Minibinder design against a Mycobacteriales transcriptional repressor

The site on this Mycobacteriales transcriptional repressor poses a mixed chemical problem. A helix rich in leucine and alanine lies beside an exposed strand edge, with charged loops at the margins. A binder has to cover the nonpolar surface and satisfy the strand's backbone without leaving polar groups buried and unpaired.

Target sequence: MARADHDLHPEPAGQRYARQLLRGHGLRCTVPRLVVLSALESARDRGHLTVAQIRDEVSAAGHEVDLTTVYRTVSTLVDATVLHALVVDERVASYGLTDTPHHHAVCTGCGAIDEVPAADLSAALAAARSGSRFALPDTAGLTLHGLCPTCQRA

Starting binder, 88 residues: SEYEPFIELIEAVLKFEGYKGPKFKVKKKRKKKDYEIVELVDENGMPMTLVNTKEAMVIHTRYGNTLIKAIMNKYGIEVFFYPLKESQ

The predicted pose of the binder on its target:
Amino acid sequence: MARADHDLHPEPAGQRYARQLLRGHGLRCTVPRLVVLSALESARDRGHLTVAQIRDEVSAAGHEVDLTTVYRTVSTLVDATVLHALVVDERVASYGLTDTPHHHAVCTGCGAIDEVPAADLSAALAAARSGSRFALPDTAGLTLHGLCPTCQRA
Amino acid sequence: SEYEPFIELIEAVLKFEGYKGPKFKVKKKRKKKDYEIVELVDENGMPMTLVNTKEAMVIHTRYGNTLIKAIMNKYGIEVFFYPLKESQ
Repeated sequence: MARADHDLHPEPAGQRYARQLLRGHGLRCTVPRLVVLSALESARDRGHLTVAQIRDEVSAAGHEVDLTTVYRTVSTLVDATVLHALVVDERVASYGLTDTPHHHAVCTGCGAIDEVPAADLSAALAAARSGSRFALPDTAGLTLHGLCPTCQRA
Repeated sequence: SEYEPFIELIEAVLKFEGYKGPKFKVKKKRKKKDYEIVELVDENGMPMTLVNTKEAMVIHTRYGNTLIKAIMNKYGIEVFFYPLKESQ
């Protein structure tokens, strides 16, 4: 019989989510992975976070990790397709959860980030990823850069 | 070839953004020592240039009053829309 996955104490919903996500990807539930994923789940409404923002969220939740540990943790989670990287100006700028497929629009005027539910592009994106010599993960999204409505009015 | 699906993705992105049916066809290919340049044109004569290097595939094109740059590399796929400011 499989053992129950809960313990004697209630755990915060974010840590339960993080454990389930890690186990679903065959990853050990280390403290850095749990606190980073919990921080990203708590900040889901804000979208993607930089490494510094993740560290700040982890600190606000009462845990201490340095930036190097956060970098290593998010890199491992991206490699395992638990997180995806938002690429801006040919560099990784921030990280977000991959539990739903989505595309991003980034405002070139103010930096605002929005999610674009573009089902029409999914097949073409999948074909571009599978035909690429780059090792793009199945969860790699498409980032569109343009002016948001507010910046268009400026 | 490896760049054709990327061209087709950009055609789909342009259609998604409201541009009517662009279909780009290869006009000329140039092979250099470290990269390949592919020049394309659509049915209206609008140009596209794809540069295929070891590190990235980069597309430049113009559609209407918008300059478009697209990049595929090991980090992902980005498309940039640089609208020209219209006169009042």

All structures and binding outcomes here are computational predictions, not measurements, and only experiments could confirm them.

In the starting model, binder residues I77 to F81 ran along the target's strand, making backbone hydrogen bonds to T143 and H145. L9, V13 and F16 of the binder's first helix covered the target's L121 to A128 helix and nearby V116, while binder E2, N52 and T53 engaged target R133. Each variant was made from the working design, the best obtained up to that point, and compared with it.

1. F16Y made no appreciable difference in the calculation. In the binder's first helix, phenylalanine had rested against target V116, A118 and L121, and tyrosine kept V116 and L121 but not A118. The ring probably did the useful work in both cases, since the hydroxyl found no hydrogen-bond partner on the target. F16 was retained.

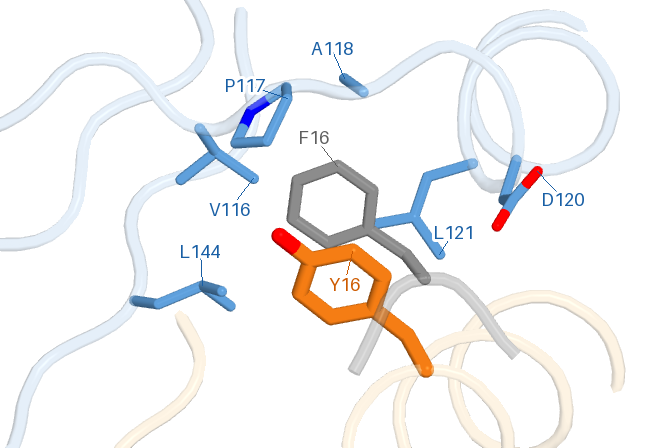
F16Y is shown with target V116, A118, L121 and L144; in the close-ups the old side chain is gray, the new one orange and the target's residues blue. Dashes in these pictures mark polar contacts in a single prediction; the text goes by what most predictions agree on, which may be fewer bonds.

2. E78Y was disfavored by the calculation. The glutamate, on the binder strand that pairs with the target, had lain against target V87 and H145 and hydrogen-bonded to the histidine. The tyrosine variant could not be placed reliably, so its contacts were unknown. A bulky, neutral ring may have been a poor substitute for a flexible side chain with a hydrogen-bond acceptor at its tip.

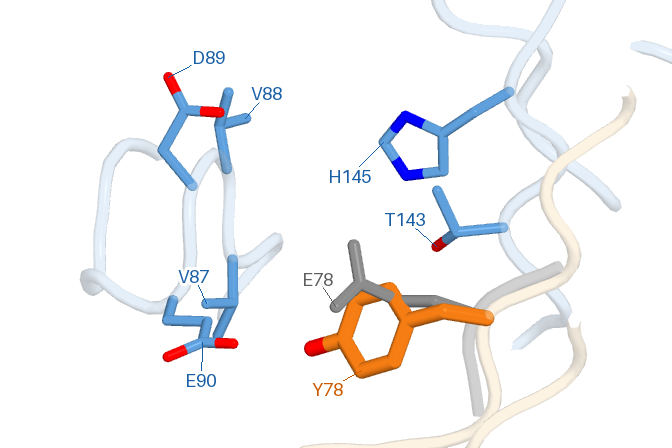
E78Y is shown with target V87, D89, E90 and H145.

3. The calculation strongly disfavored E78L, and again no dependable binding geometry emerged. Leucine could in principle cover target V87, but it cannot reproduce the glutamate's hydrogen bond to H145. Taken with the tyrosine result, this suggested that nonpolar contact alone was insufficient here, and E78 stayed.

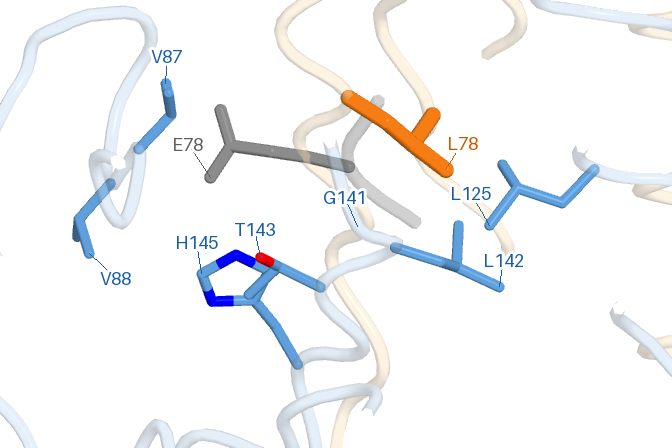
E78L, laid onto the earlier design's pose, is shown with target V87, V88, T143 and H145.

4. F80E was disfavored. Farther along the same binder strand, phenylalanine had packed against target H145, whereas the glutamate variant's placement was too uncertain to interpret. The change removed an aromatic face and may have brought negative charge close to target D89, either of which could explain the result.

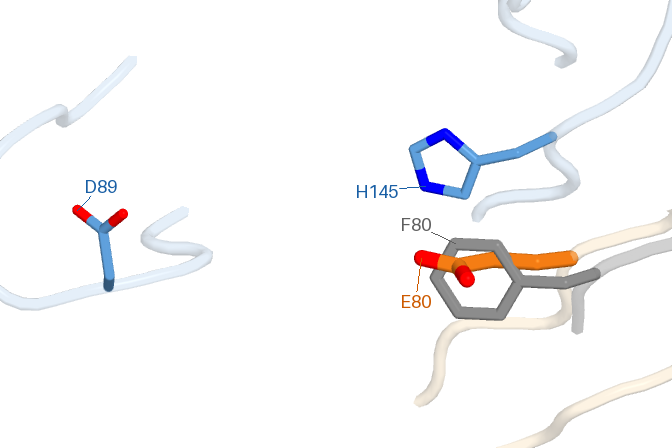
F80E is shown with target D89 and H145.

5. F80Y was favored by the calculation and became the working design. Tyrosine preserved the ring contact with target H145, although elsewhere binder M72 lost its contact with target A128. Unlike glutamate, tyrosine kept the aromatic surface while offering a hydrogen-bond donor near the acidic D89 loop. That was a plausible advantage, but this variant's model showed no new hydrogen bond to establish it.

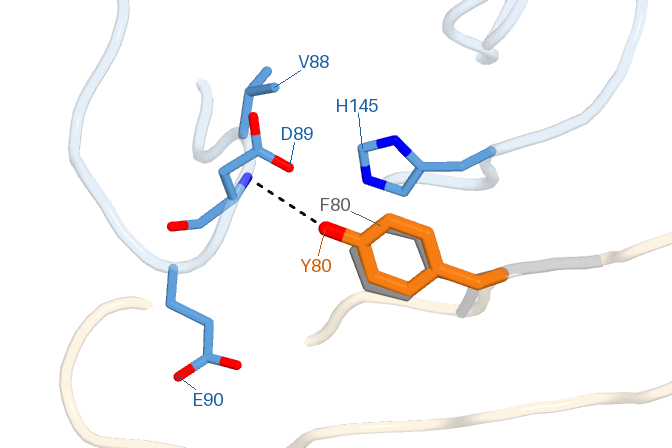
F80Y is shown with target V88, D89, E90 and H145.

6. The calculation disfavored T53I, so threonine was kept. Both side chains allowed this binder strand position its backbone hydrogen bond to target R133, and the variant added another from neighboring binder K54. The contacts therefore did not account for the outcome. The smaller, polar threonine may simply have suited the surroundings of an arginine better.

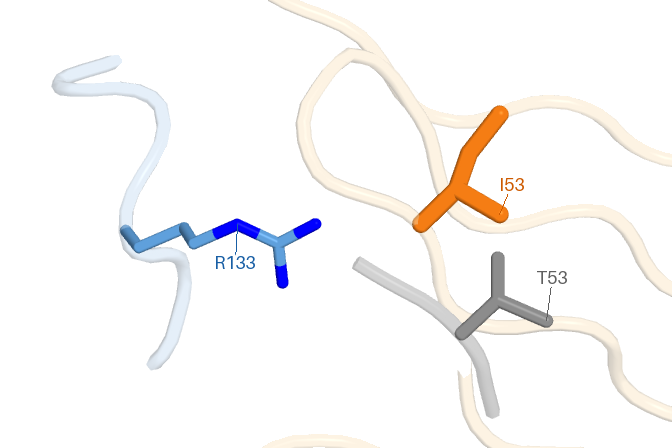
T53I is shown with target R133.

7. F24L was favored, and it joined F80Y in the working design. Neither phenylalanine nor leucine made a persistent target contact from this binder loop. Elsewhere, however, binder N73 gained a hydrogen bond to the backbone of target E90. The effect was presumably indirect, perhaps because the smaller side chain let the binder settle differently against the target.

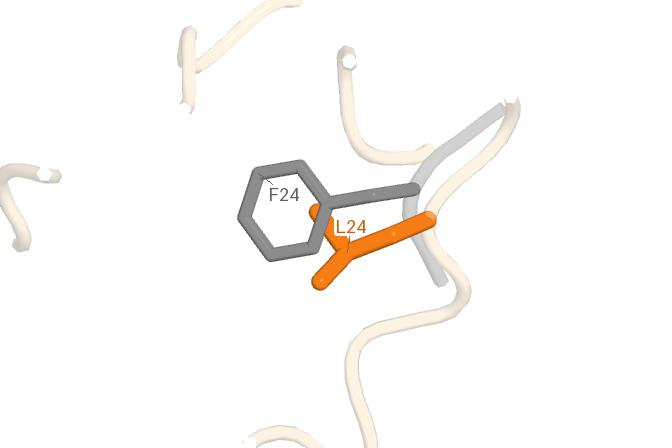
F24L is shown alone, with no target residue close enough to be drawn.

8. E55L was disfavored by the calculation. This binder loop position only grazed target R133 and F134, before and after the change, so leucine gained no substantial packing. The hydrogen bond from binder N73 to target E90 also disappeared. The glutamate may have been useful for its negative charge near R133, even without a salt bridge.

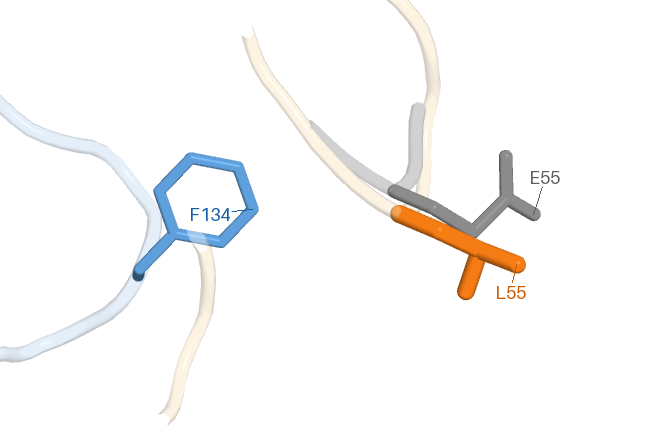
E55L is shown with target F134.

9. The calculation also disfavored A12V. Alanine in the binder's first helix had only brushed target L121 and A124, whereas valine packed against A124. Binder M72 and F81 gained contacts with target A128 and L144, respectively, but binder F16 came off target V116. The added packing brought no predicted benefit, possibly because the branched side chain shifted the helix or suited helical geometry less well.

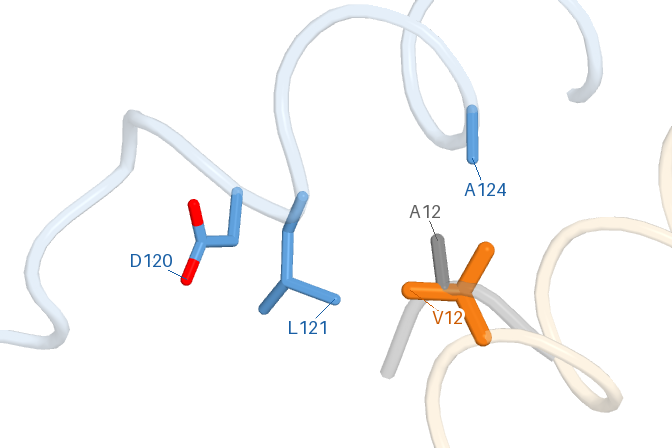
A12V is shown with target D120, L121 and A124.

10. E78G was heavily disfavored. In the working design, the glutamate now lay against target V87 and V88 and hydrogen-bonded to H145 and to the backbone of D89 and E90. Glycine kept only a faint contact with T143. Binder P5, N73 and Y75 also lost contacts with target A127, E90 and V87, respectively, while M72 and F81 gained packing on A128 and L144. With the tyrosine and leucine results, this suggested that the carboxylate tied the target's loop to its strand in a way none of the replacements could.

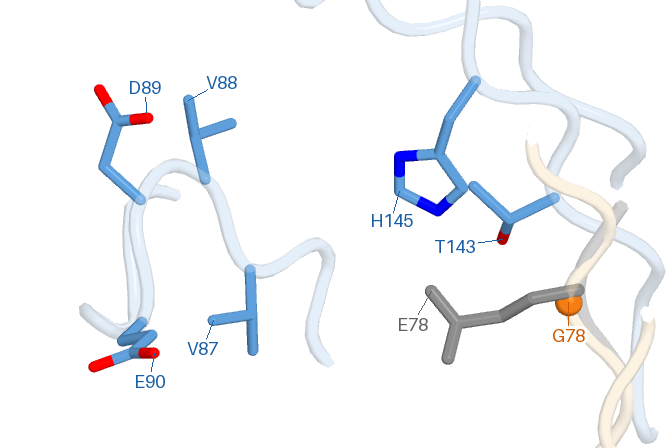
E78G is shown with target V87, V88, D89, E90, T143 and H145.

11. E55S was disfavored, although serine kept the same marginal contact with target R133 and F134, and binder K69 gained a salt bridge to target E90. Because a small polar residue also fell short, leucine's nonpolar character was unlikely to be the whole explanation at this position. Both changes had removed the negative charge.

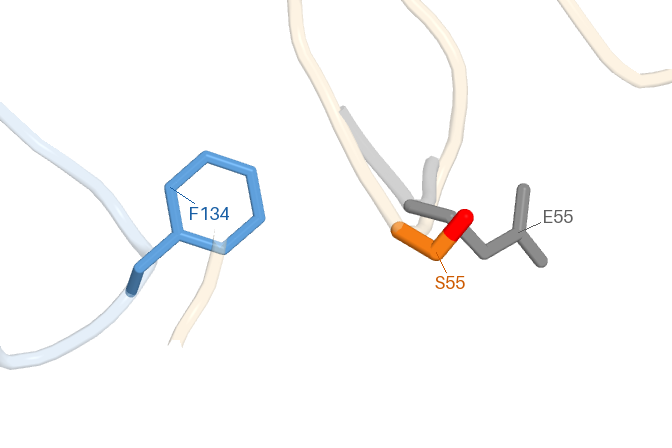
E55S is shown with target F134.

12. The calculation likewise disfavored E55R. Arginine still brushed target F134 but no longer reached R133, whose positive charge it would be expected to repel. Nonpolar, polar and basic replacements had now all fared worse than glutamate. A favorable electrostatic effect of E55 fitted all three, though such slight contacts could not confirm it.

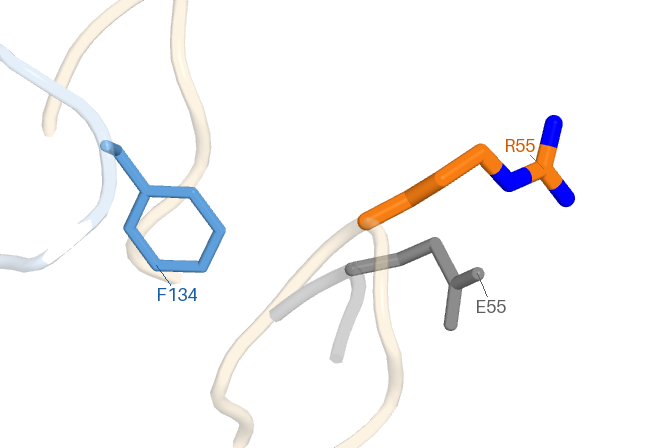
E55R is shown with target F134.

13. A12G was disfavored by the calculation. Glycine remained loosely in touch with target L121 but lost alanine's light contact with A124. Both glycine and valine generally support a helix less well than alanine does, so helix stability offered one explanation for both results, with side-chain fit another.

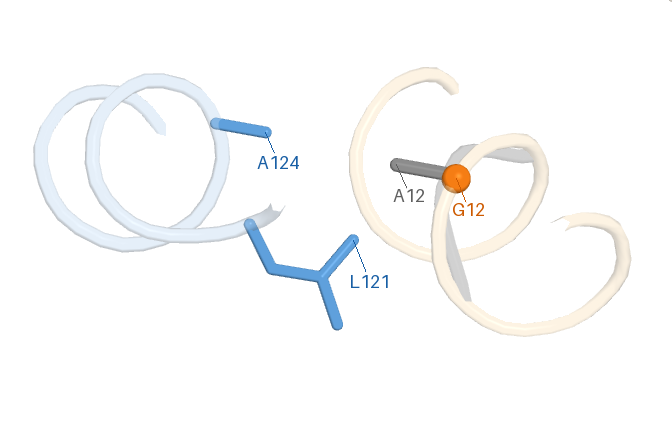
A12G is shown with target L121 and A124.

14. F6L was disfavored by a wide margin. Phenylalanine in the binder's first helix had only just reached target A128, and leucine made no lasting target contact. Binder I77 gained a backbone hydrogen bond to target G141, but N73 lost its bond to E90 and Y75 lost its packing on R91. These distant effects suggested that the ring helped support the binder's shape, since its slight direct contact hardly explained so large a penalty.

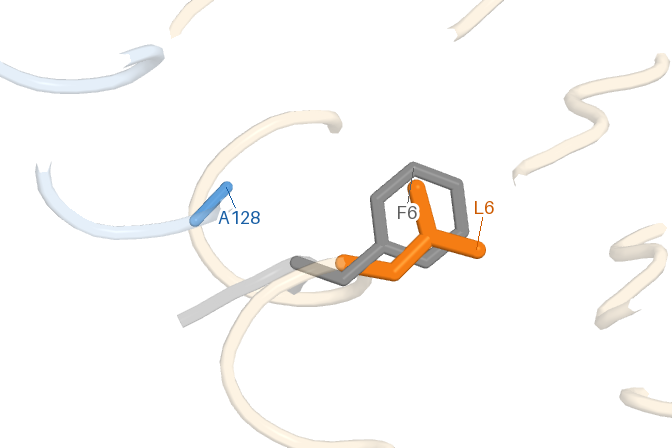
F6L is shown with target A128.

15. The calculation strongly disfavored P5I. Proline, near the start of the binder's first helix, had packed against target A127. Isoleucine reached both A127 and A128, and binder K69 gained a salt bridge to target E90, so the contacts gave no reason for the drop. Proline's rigid backbone may have helped define the start of the helix.

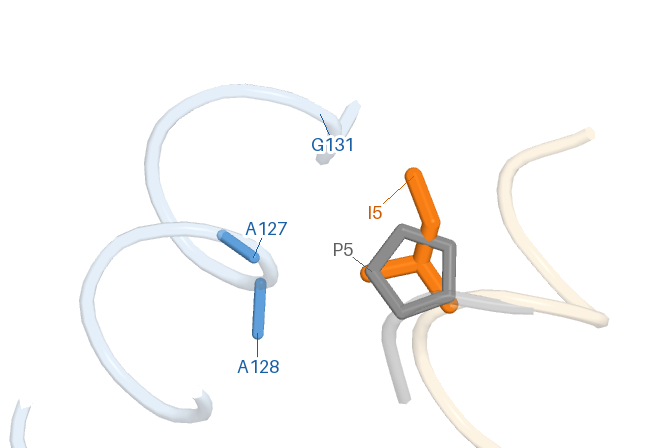
P5I is shown with target A127, A128 and G131.

The best design overall was variant 7, carrying F24L/F80Y, which the calculation strongly favored over the starting binder. Its interface was predicted with confidence. In this model Y80 lay against target H145 and also hydrogen-bonded to the side chain and backbone of D89, consistent with a role for the added hydroxyl.

Final sequence: SEYEPFIELIEAVLKFEGYKGPKLKVKKKRKKKDYEIVELVDENGMPMTLVNTKEAMVIHTRYGNTLIKAIMNKYGIEVYFYPLKESQ

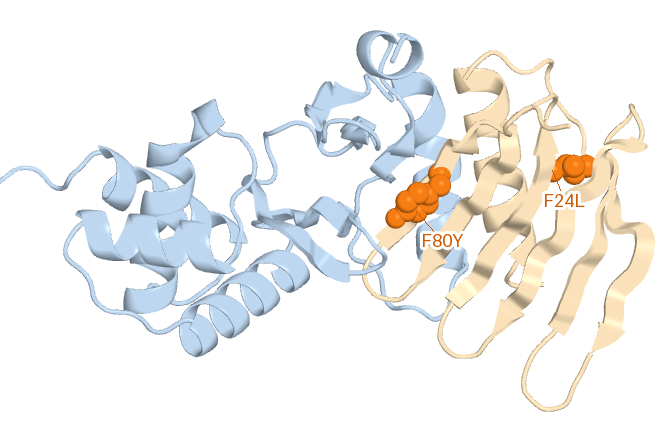
The whole final complex is shown with the target in pale blue, the binder in pale orange and the side chains that differ from the start as orange spheres.

The predictions favored a binder that paired its I77 to F81 strand with target T143 and H145, with nonpolar I77 and V79 covering L136, L142 and L144. The clearest side-chain preferences on that strand were glutamate at 78 and an aromatic ring at 80, preferably tyrosine, both reaching H145 and the D89 loop. Binder L9, V13 and F16 supplied nonpolar cover for the target's helix and V116, with tyrosine tolerated at 16. M72 and Y75 added packing around target F134 and V87, and E2, N52 and T53 provided polar partners for R133, although of these only T53 was varied.

The calculations also favored keeping P5, F6, A12, T53 and an acidic residue at 55, along with leucine at 24, away from the interface. They argued against removing the carboxylate at 78, introducing one at 80, or adding nonpolar bulk at 5 and 12, where extra contact with the target accompanied weaker predicted binding.